Nanobody design against the nucleotidase CysQ

The binder covers a patch of the Sulfobacillus 3'(2'),5'-bisphosphate nucleotidase CysQ where a helix lies beside a glycine-containing loop and a short hydrophobic stretch. The binder is a nanobody, numbered sequentially along its chain rather than by an antibody scheme.

Target: MTEWKVLAQGALDAVKAARAEILTIMKRVYEVQYKNDRSPVTEADMASQAVLIEKLHQVDPSIPVVSEELKTIDYDTRLTWPRLWMVDPLDGTKEFVRGNGEFTINVALIENHQAVIGVIDWPVGDITYMAIKNEGAYRLEKTGSIRLHSHSFSNPANVVISRSHRQSEIDWVRRSQIAIRSIDYVGSALKFCRIAEGRDDVYPRLTPNMEWDSAAGHILVAEAGGQVVDFLGHPLQYNKPDLHNEGFVAVGDWAAWREYFVRQGTFSK

Starting nanobody: DVQLQESGGGLVQAGGSLRLSCAASGSTSRISNMGWWRQAPGKEREFVARIFTTGLPFLADSVKGRFTISIDSAENTLALQMNRLKPEDTAVYYCFAFADDEYWGQGTQVTVSS

This is the structural model for those sequences.
């Protein structure tokens, strides 16, 4: 196996172990007045993080971990790292509390400000999404693996957006001359998975989030034939001085969408 | 809107079995999970079981090993197989579905005689 394939297998093992912890906590507390109780989400988040850090350290102790639940290390230090793991131990905490099952575990390996490995685990679905740069994107199920390909360019387009923010994203799609065929509302990094699977065409996000919310989804979409760009039309970068994303759009069929955006002037001015 | 219709309730001797069913209709395309809660006279409604359309089930400790929950996600039909019933299982059983919001059935009475 190449070095990236060895590291990706380690990340896969780590998310499977973290999934087990999250599901165990759900089973212990699910019979109680679960709604609006944030204690189980905090426990699940911390248990997932502890397992992820332990397992990723076992894979290669020289690779540092940046995680939502850890204190941020300053950029001068982070810039010296040739690579790092970027981790969100429980993405979609609102969905975890609601109980709709739309939460994930996200792990990405970052090199040279780019995600080169991405793993997104969906515990409720018993599905893991994985991508390695130049090796493609895959959906791993109990019965086997499926290579993923984004949907060919379509206008009207199928749009997927966060359950939390609806109108500004819809307005952006319309201002971008994209007719809407359908709109779905999905929590967590599962939106990137929808693009990579070819179920949806466009995922806009106009509000800030963190790099660990998008890094794994970005490489997954890219390896499926899509791309994730900021509102200047540039692919997102990682391990920046400020770990925030200001906003982005993820699309399938990047070759065609890029030409369309140029033709429409989507990112000019 | 989702509408839920329960069936299969009734009177049964302790140690017996019942199978509850719940059919979902209306705007069902976004149902992510369905389940059962129950309410005994003078008590708060309590969780019994839930199943995601992916097949992942959760059961209350009080019914584990006795009750089995299943879903036909293509038909949006939920079932609860209740075995080795006890008098304390006597309650009105409510079907619920989560489809962006919570939806509830009218309830079906289960009575377990000693």
């Amino acid at each position: 196996m190449t070095e990236w394939k060895v590291l990706a297998q380690g990340a896969l093992d780590a998310v499977k172990a973290a999934r087990a912890e999250i599901l165990t906590i759900m089973k212990r507390v699910y019979e109680v007045q679960y709604k609006n109780d944030r204690s189980p989400v905090t426990e699940a988040d911390m248990a997932s993080q502890a397992v992820l850090i332990e397992k990723l350290h076992q894979v290669d102790p020289s690779i540092p971990v940046v995680s939502e639940e850890l204190k941020t290390i300053d950029y001068d230090t982070r810039l010296t790292w040739p690579r790092l793991w970027m981790v969100d131990p429980l993405d979609g905490t609102k969905e975890f509390v609601r109980g709709n099952g739309e939460f994930t575990i996200n792990v990405a390996l970052i090199e040279n400000h780019q995600a080169v490995i991405g793993v997104i685990d969906w515990p409720v679905g018993d599905i893991t999404y994985m991508a390695i740069k130049n090796e493609g994107a895959y959906r791993l199920e109990k019965t086997g693996s499926i290579r993923l390909h984004s949907h060919s360019f379509s206008n009207p387009a199928n749009v997927v957006i966060s359950r939390s923010h609806r109108q500004s994203e819809i307005d952006w799609v319309r201002r971008s001359q994209i007719a809407i065929r359908s709109i779905d509302y999905v929590g967590s990094a599962l939106k990137f998975c929808r693009i990579a699977e070819g179920r949806d065409d466009v995922y806009p996000r106009l509000t800030p989030n963190m790099e660990w919310d998008s890094a794994a989804g970005h490489i997954l979409v890219a390896e499926a034939g899509g791309q994730v760009v900021d509102f200047l039309g540039h692919p997102l970068q990682y391990n920046k001085p400020d770990l925030h994303n200001e906003g982005f759009v993820a699309v399938g069929d990047w070759a065609a969408w890029r030409e369309y955006f140029v033709r429409q002037g989507t990112f000019s001015k | 809107d989702v509408q839920l219709q329960e069936s299969g309730g009734g009177l049964v001797q302790a140690g017996g079995s019942l199978r509850l069913s719940c059919a979902a209709s209306g705007s069902t395309s976004r149902i992510s999970n369905m389940g059962w809660w129950r309410q005994a006279p003078g008590k708060e409604r309590e969780f019994v079981a839930r199943i995601f359309t992916t097949g992942l089930p959760f059961l209350a400790d009080s019914v584990k090993g006795r009750f089995t929950i299943s879903i036909d996600s293509a038909e949006n039909t939920l079932a609860l197989q209740m075995n080795r019933l006890k008098p304390e299982d006597t309650a009105v059983y409510y079907c619920f579905a989560f489809a962006d919001d919570e939806y509830w059935g009218q309830g079906t009475q289960v009575t377990v005689s000693s």

The target's helix presents Met26, Lys27, Tyr30 and Glu31, its loop Gly99 to Gly101, and its hydrophobic stretch Trp122 and Val124. Every structure here is predicted, and every verdict on binding is computed from those structures rather than measured. Each variant is compared with its parent, the best design so far.

The first variant changes the binder's Thr28 to Val and Arg50 to Ile. Thr28, in CDR1, has no lasting contact with the target, while Arg50, in CDR2, lies against the target's Tyr30. The pair comes out ahead in the prediction and becomes the parent. Ile50 keeps the tyrosine contact, and Val28 stays clear of the target. A nonpolar side chain may cover the ring without the cost of burying a charge, though the two changes are not tested separately.

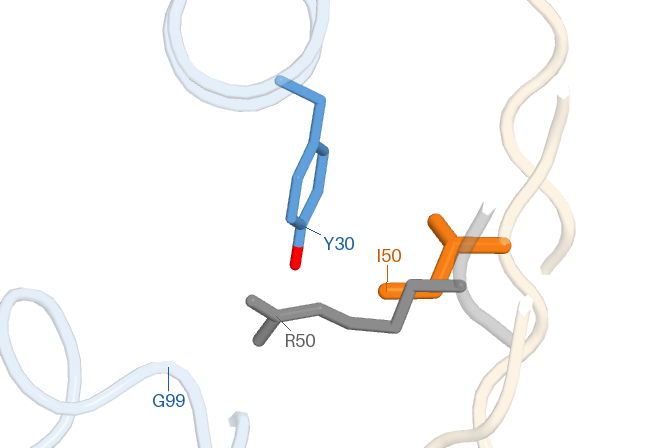
Arg50 to Ile near the target's Tyr30 and Gly99, with the old side chain gray, the new one orange and target residues blue. In every panel, a dashed line is a polar contact in that particular model; a bond that most other predictions lack is treated as absent in the text.

Next, CDR2 takes Phe58 to Trp and Leu59 to Met. Phe58 rests on the target helix at Leu23, Met26, Lys27 and Tyr30, and the backbone of Leu59 hydrogen-bonds to the target's Lys27. Binding is predicted to weaken greatly, and the parent stays. No reliable bound arrangement emerges. The larger indole may not fit against the helix, but Met59 could also be responsible.

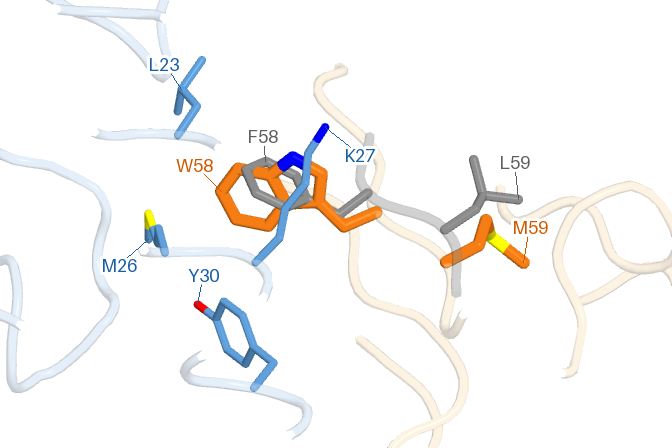
Phe58 to Trp and Leu59 to Met, with the target's Leu23, Met26, Lys27 and Tyr30.

Another variant changes only Phe58 to Met, replacing the ring on that helix with a flexible chain. The prediction is about level, so Phe58 remains. Methionine reaches the same target residues, suggesting that this site needs hydrophobic cover but not necessarily an aromatic ring.

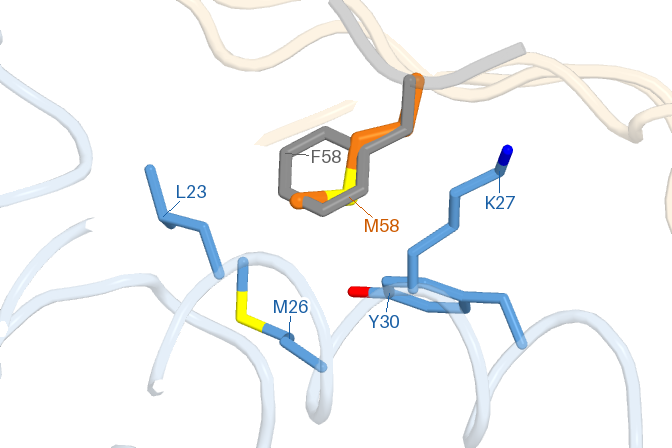
Phe58 to Met beside the target's Leu23, Met26, Lys27 and Tyr30.

In CDR1, Ser32 to Leu enlarges a residue that touches the target's Asn100. Predicted binding is essentially unchanged, and the parent is kept. Leu32 meets both Asn100 and Glu102 of the target. Elsewhere, the binder's Glu102 and Trp104 gain contact with the target's Tyr34, while its Thr54 loses packing against Trp122 and Val124. Gains and losses may simply cancel.

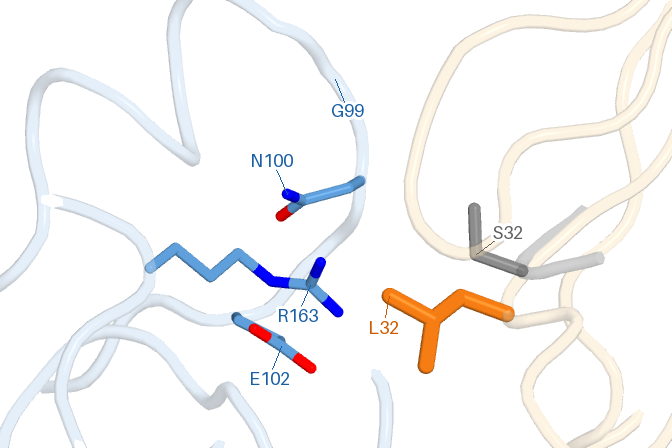
Ser32 to Leu, with the target's Gly99, Asn100, Glu102 and Arg163.

Ile50 to Val is then paired with Phe98 to Tyr. Ile50 sits on the target's Tyr30, and Phe98, in CDR3, lies against the target's Arg98 and Asn100. Together they are predicted to strengthen binding, and both carry forward. Val50 still touches Tyr30, and Tyr98 now hydrogen-bonds to Asn100 as well as resting against it. The binder also gains a salt bridge from its Arg30 to the target's Asp184 and a hydrogen bond from its Glu102 to the target's Gln33. A hydroxyl plausibly suits the polar loop, although the credit belongs to the pair.

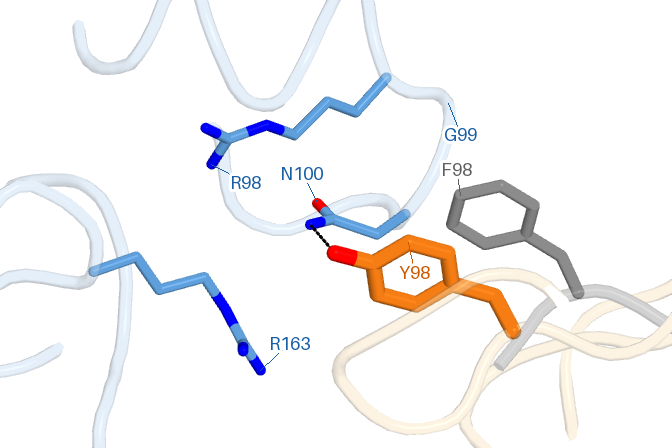
Phe98 to Tyr, with the target's Arg98, Gly99, Asn100 and Arg163.

The next changes are Val50 to Phe and Leu56 to Asn, at CDR2 residues that contact the target's Tyr30 and Val124, respectively. This variant falls far behind in the prediction and is dropped. The model cannot place it confidently on the target. Phenylalanine may crowd Tyr30, and asparagine is a poor chemical match for valine; either could explain the loss.

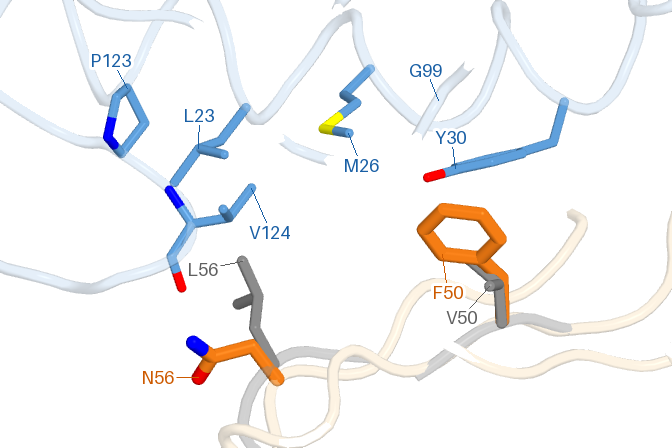
Val50 to Phe and Leu56 to Asn, laid onto the parent's pose near the target's Met26, Tyr30 and Val124.

Val50 to Arg comes with Thr54 to Ser. Val50 covers the target's Tyr30, while Thr54, also in CDR2, hydrogen-bonds to the backbone of the target's Val124 and touches Gly125. The prediction puts the variant far behind, leaving the parent in place. Both new residues keep those contacts, but the binder's framework Trp37 leaves Tyr30, and the links to the target's Asp184 and Gln33 disappear. A long, charged side chain at 50 may unsettle its neighbors, though the methyl group lost at 54 could matter too.

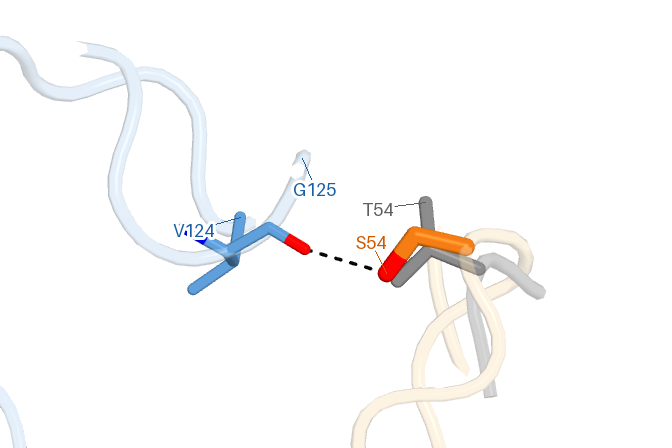
Thr54 to Ser beside the target's Val124 and Gly125.

In CDR3, Tyr98 to His and Asp100 to Ser alter the binder's hydrogen bond to the target's Asn100 and its salt bridge to the target's Arg163. Predicted binding weakens, and neither change is kept. His98 still touches Asn100 but hydrogen-bonds to the backbone of the target's Arg98 instead, and Ser100 only grazes Arg163. Losing the charge pair is a likely cost, inseparable here from losing the tyrosine.

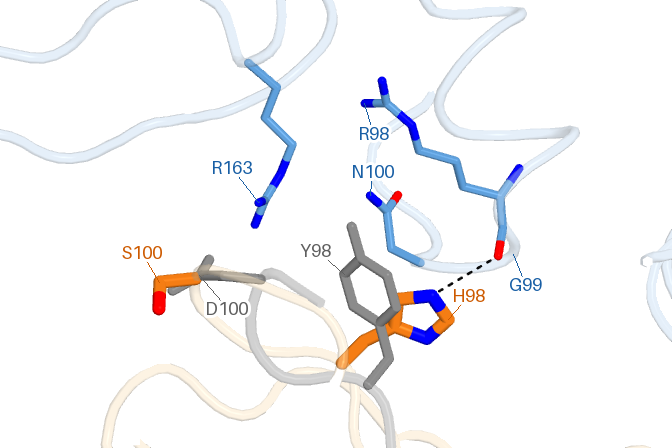
Tyr98 to His and Asp100 to Ser, with the target's Arg98, Asn100 and Arg163.

Thr54 to Asp and Tyr98 to Phe change the residues that hydrogen-bond to the target's Val124 backbone and Asn100. The result is a large predicted weakening, so the parent stands. No dependable complex is obtained. Aspartate would bring a charge to a hydrophobic stretch and phenylalanine lacks the hydroxyl, so both are plausible causes.

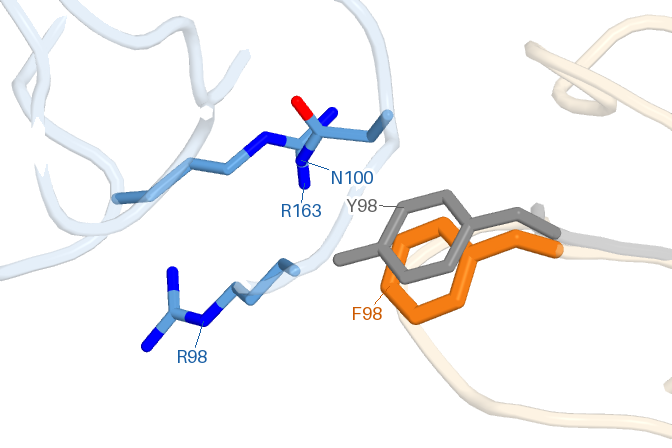
Tyr98 to Phe, laid onto the parent's pose beside the target's Arg98, Asn100 and Arg163.

Tyr98 to Phe is also tried with Ser32 to Pro. In the parent, Tyr98 bonds to the target's Asn100, which Ser32 only brushes. This combination comes out behind in the prediction and is set aside. Pro32 remains just as peripheral, and Phe98 lies against the target's Arg98 and Asn100 without the hydrogen bond. The binder's Asp100 loses its salt bridge, and its Arg30 approaches the like-charged Arg194 of the target. The missing hydroxyl or a stiffer CDR1 may be shifting the loops.

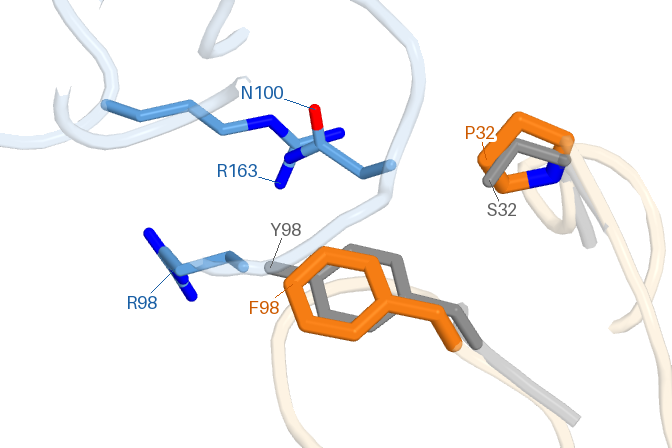
Tyr98 to Phe and Ser32 to Pro, with the target's Arg98, Asn100 and Arg163.

The following variant combines Phe52 to Ile in CDR2 with Glu102 to Gln in CDR3. Phe52 spans the target's Met26, Asn100, Gly101 and Val124, and the binder's Glu102 hydrogen-bonds to the target's Gln33 and Tyr34. Binding is predicted to be much weaker, and the parent is retained. The model finds no trustworthy placement. Isoleucine may be too short to bridge helix, loop and hydrophobic stretch, though removing the glutamate's charge may contribute.

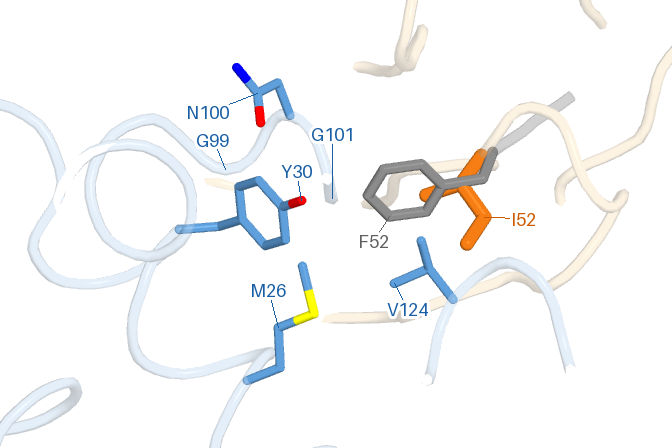
Phe52 to Ile, laid onto the parent's pose among the target's Met26, Asn100, Gly101 and Val124.

Val50 to Thr and Tyr98 to Phe alter the contacts with the target's Tyr30 and Asn100. In the prediction this pair lands far behind and is discarded. Thr50 still meets Tyr30 and Phe98 rests on the target's Arg98 and Asn100, but the hydrogen bonds to Asn100 and Gln33 are gone. Threonine is shaped much like valine, so any cost at 50 probably comes from polarity. Each return to Phe98 has come out behind, which points toward tyrosine, although a second change always accompanies it.

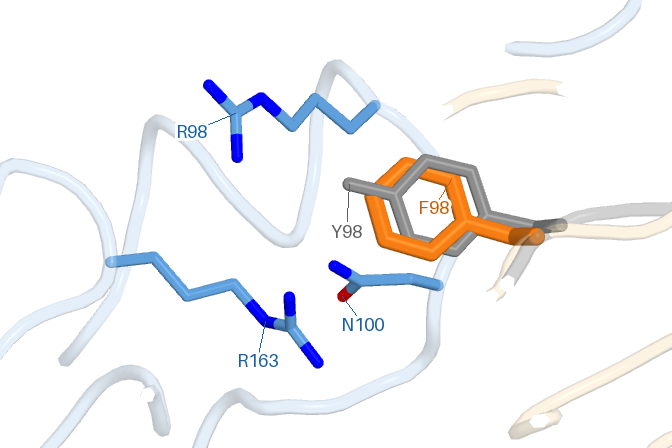
Tyr98 to Phe near the target's Arg98, Asn100 and Arg163.

Pro57 to Thr changes a CDR2 residue that has no consistent contact with the target. It is predicted to strengthen binding and gives the new parent. Thr57 makes no regular contact either. The binder's Thr54 regains packing against the target's Trp122 and Val124, and its Ser32 against Asn100, while the links to Asp184, Gly101 and Gln33 are lost. The contacts do not clearly explain the gain; removing proline may let CDR2 settle differently.

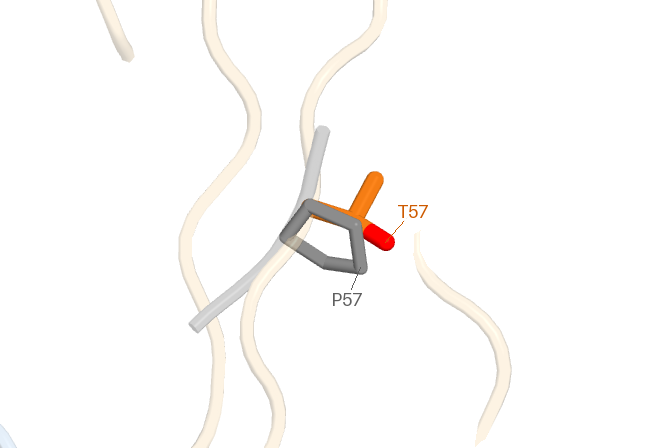
Pro57 to Thr, with no target residue close enough to be drawn.

Val50 to Ala and Leu56 to Phe shrink the side chain on the target's Tyr30 and enlarge the one on its Val124. The variant comes out far behind in the prediction and is not kept. Ala50 still touches Tyr30 and Phe56 reaches the target's Leu23 as well as Val124, but the binder's Trp37 moves from Tyr30 to Gln33. Alanine may leave a gap, or phenylalanine may push the binder out of position.

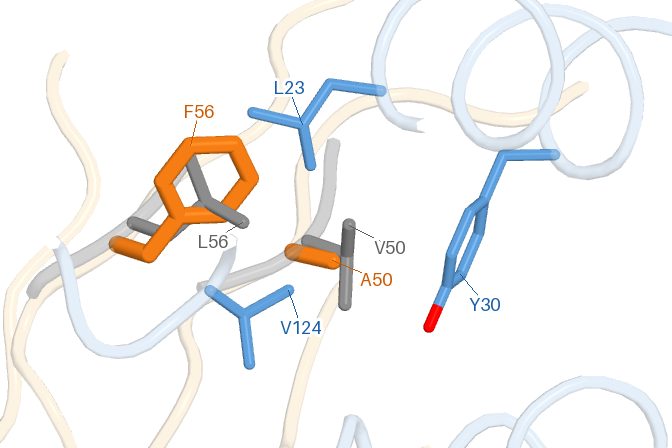
Val50 to Ala and Leu56 to Phe, with the target's Leu23, Tyr30 and Val124.

The best design overall carries Thr28 to Val, Arg50 to Val, Pro57 to Thr and Phe98 to Tyr. It comes out far ahead of the starting nanobody in the prediction, with a confidently modelled interface.

Final nanobody: DVQLQESGGGLVQAGGSLRLSCAASGSVSRISNMGWWRQAPGKEREFVAVIFTTGLTFLADSVKGRFTISIDSAENTLALQMNRLKPEDTAVYYCFAYADDEYWGQGTQVTVSS

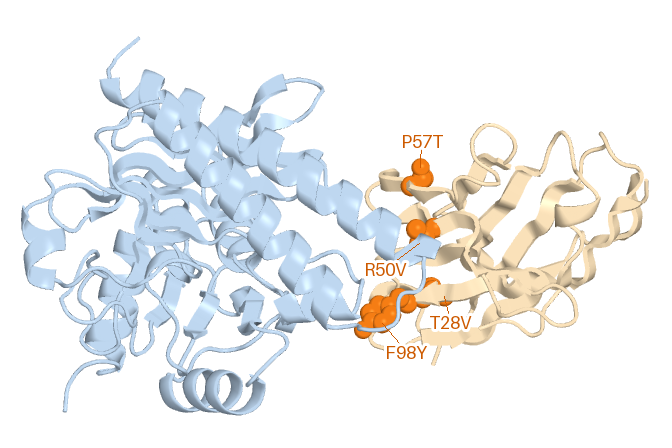
The whole final complex, with the target pale blue, the binder pale orange and the side chains that differ from the start as orange spheres.

Against this target, the predictions favor hydrophobic cover for the helix. The binder's Trp37, Phe47, Val50 and Phe58 surround the target's Tyr30, with a medium, branched, nonpolar residue preferred at 50 and methionine about as good as phenylalanine at 58. The binder's Phe52, Thr54 and Leu56 gather around the target's Val124, where Thr54 adds a backbone hydrogen bond, and threonine is favored over proline at 57. On the polar side, the predictions favor the binder's Tyr98 against the target's Asn100, though their hydrogen bond is absent from the final model, and its acidic Asp100 opposite Arg163.

The changes to avoid are less certain, because each comes as half of a pair. The predictions disfavor variants with a charged, polar, bulky or tiny residue at binder position 50, tryptophan at 58, or the tested replacements for Phe52, Thr54, Leu56, Tyr98 and Asp100.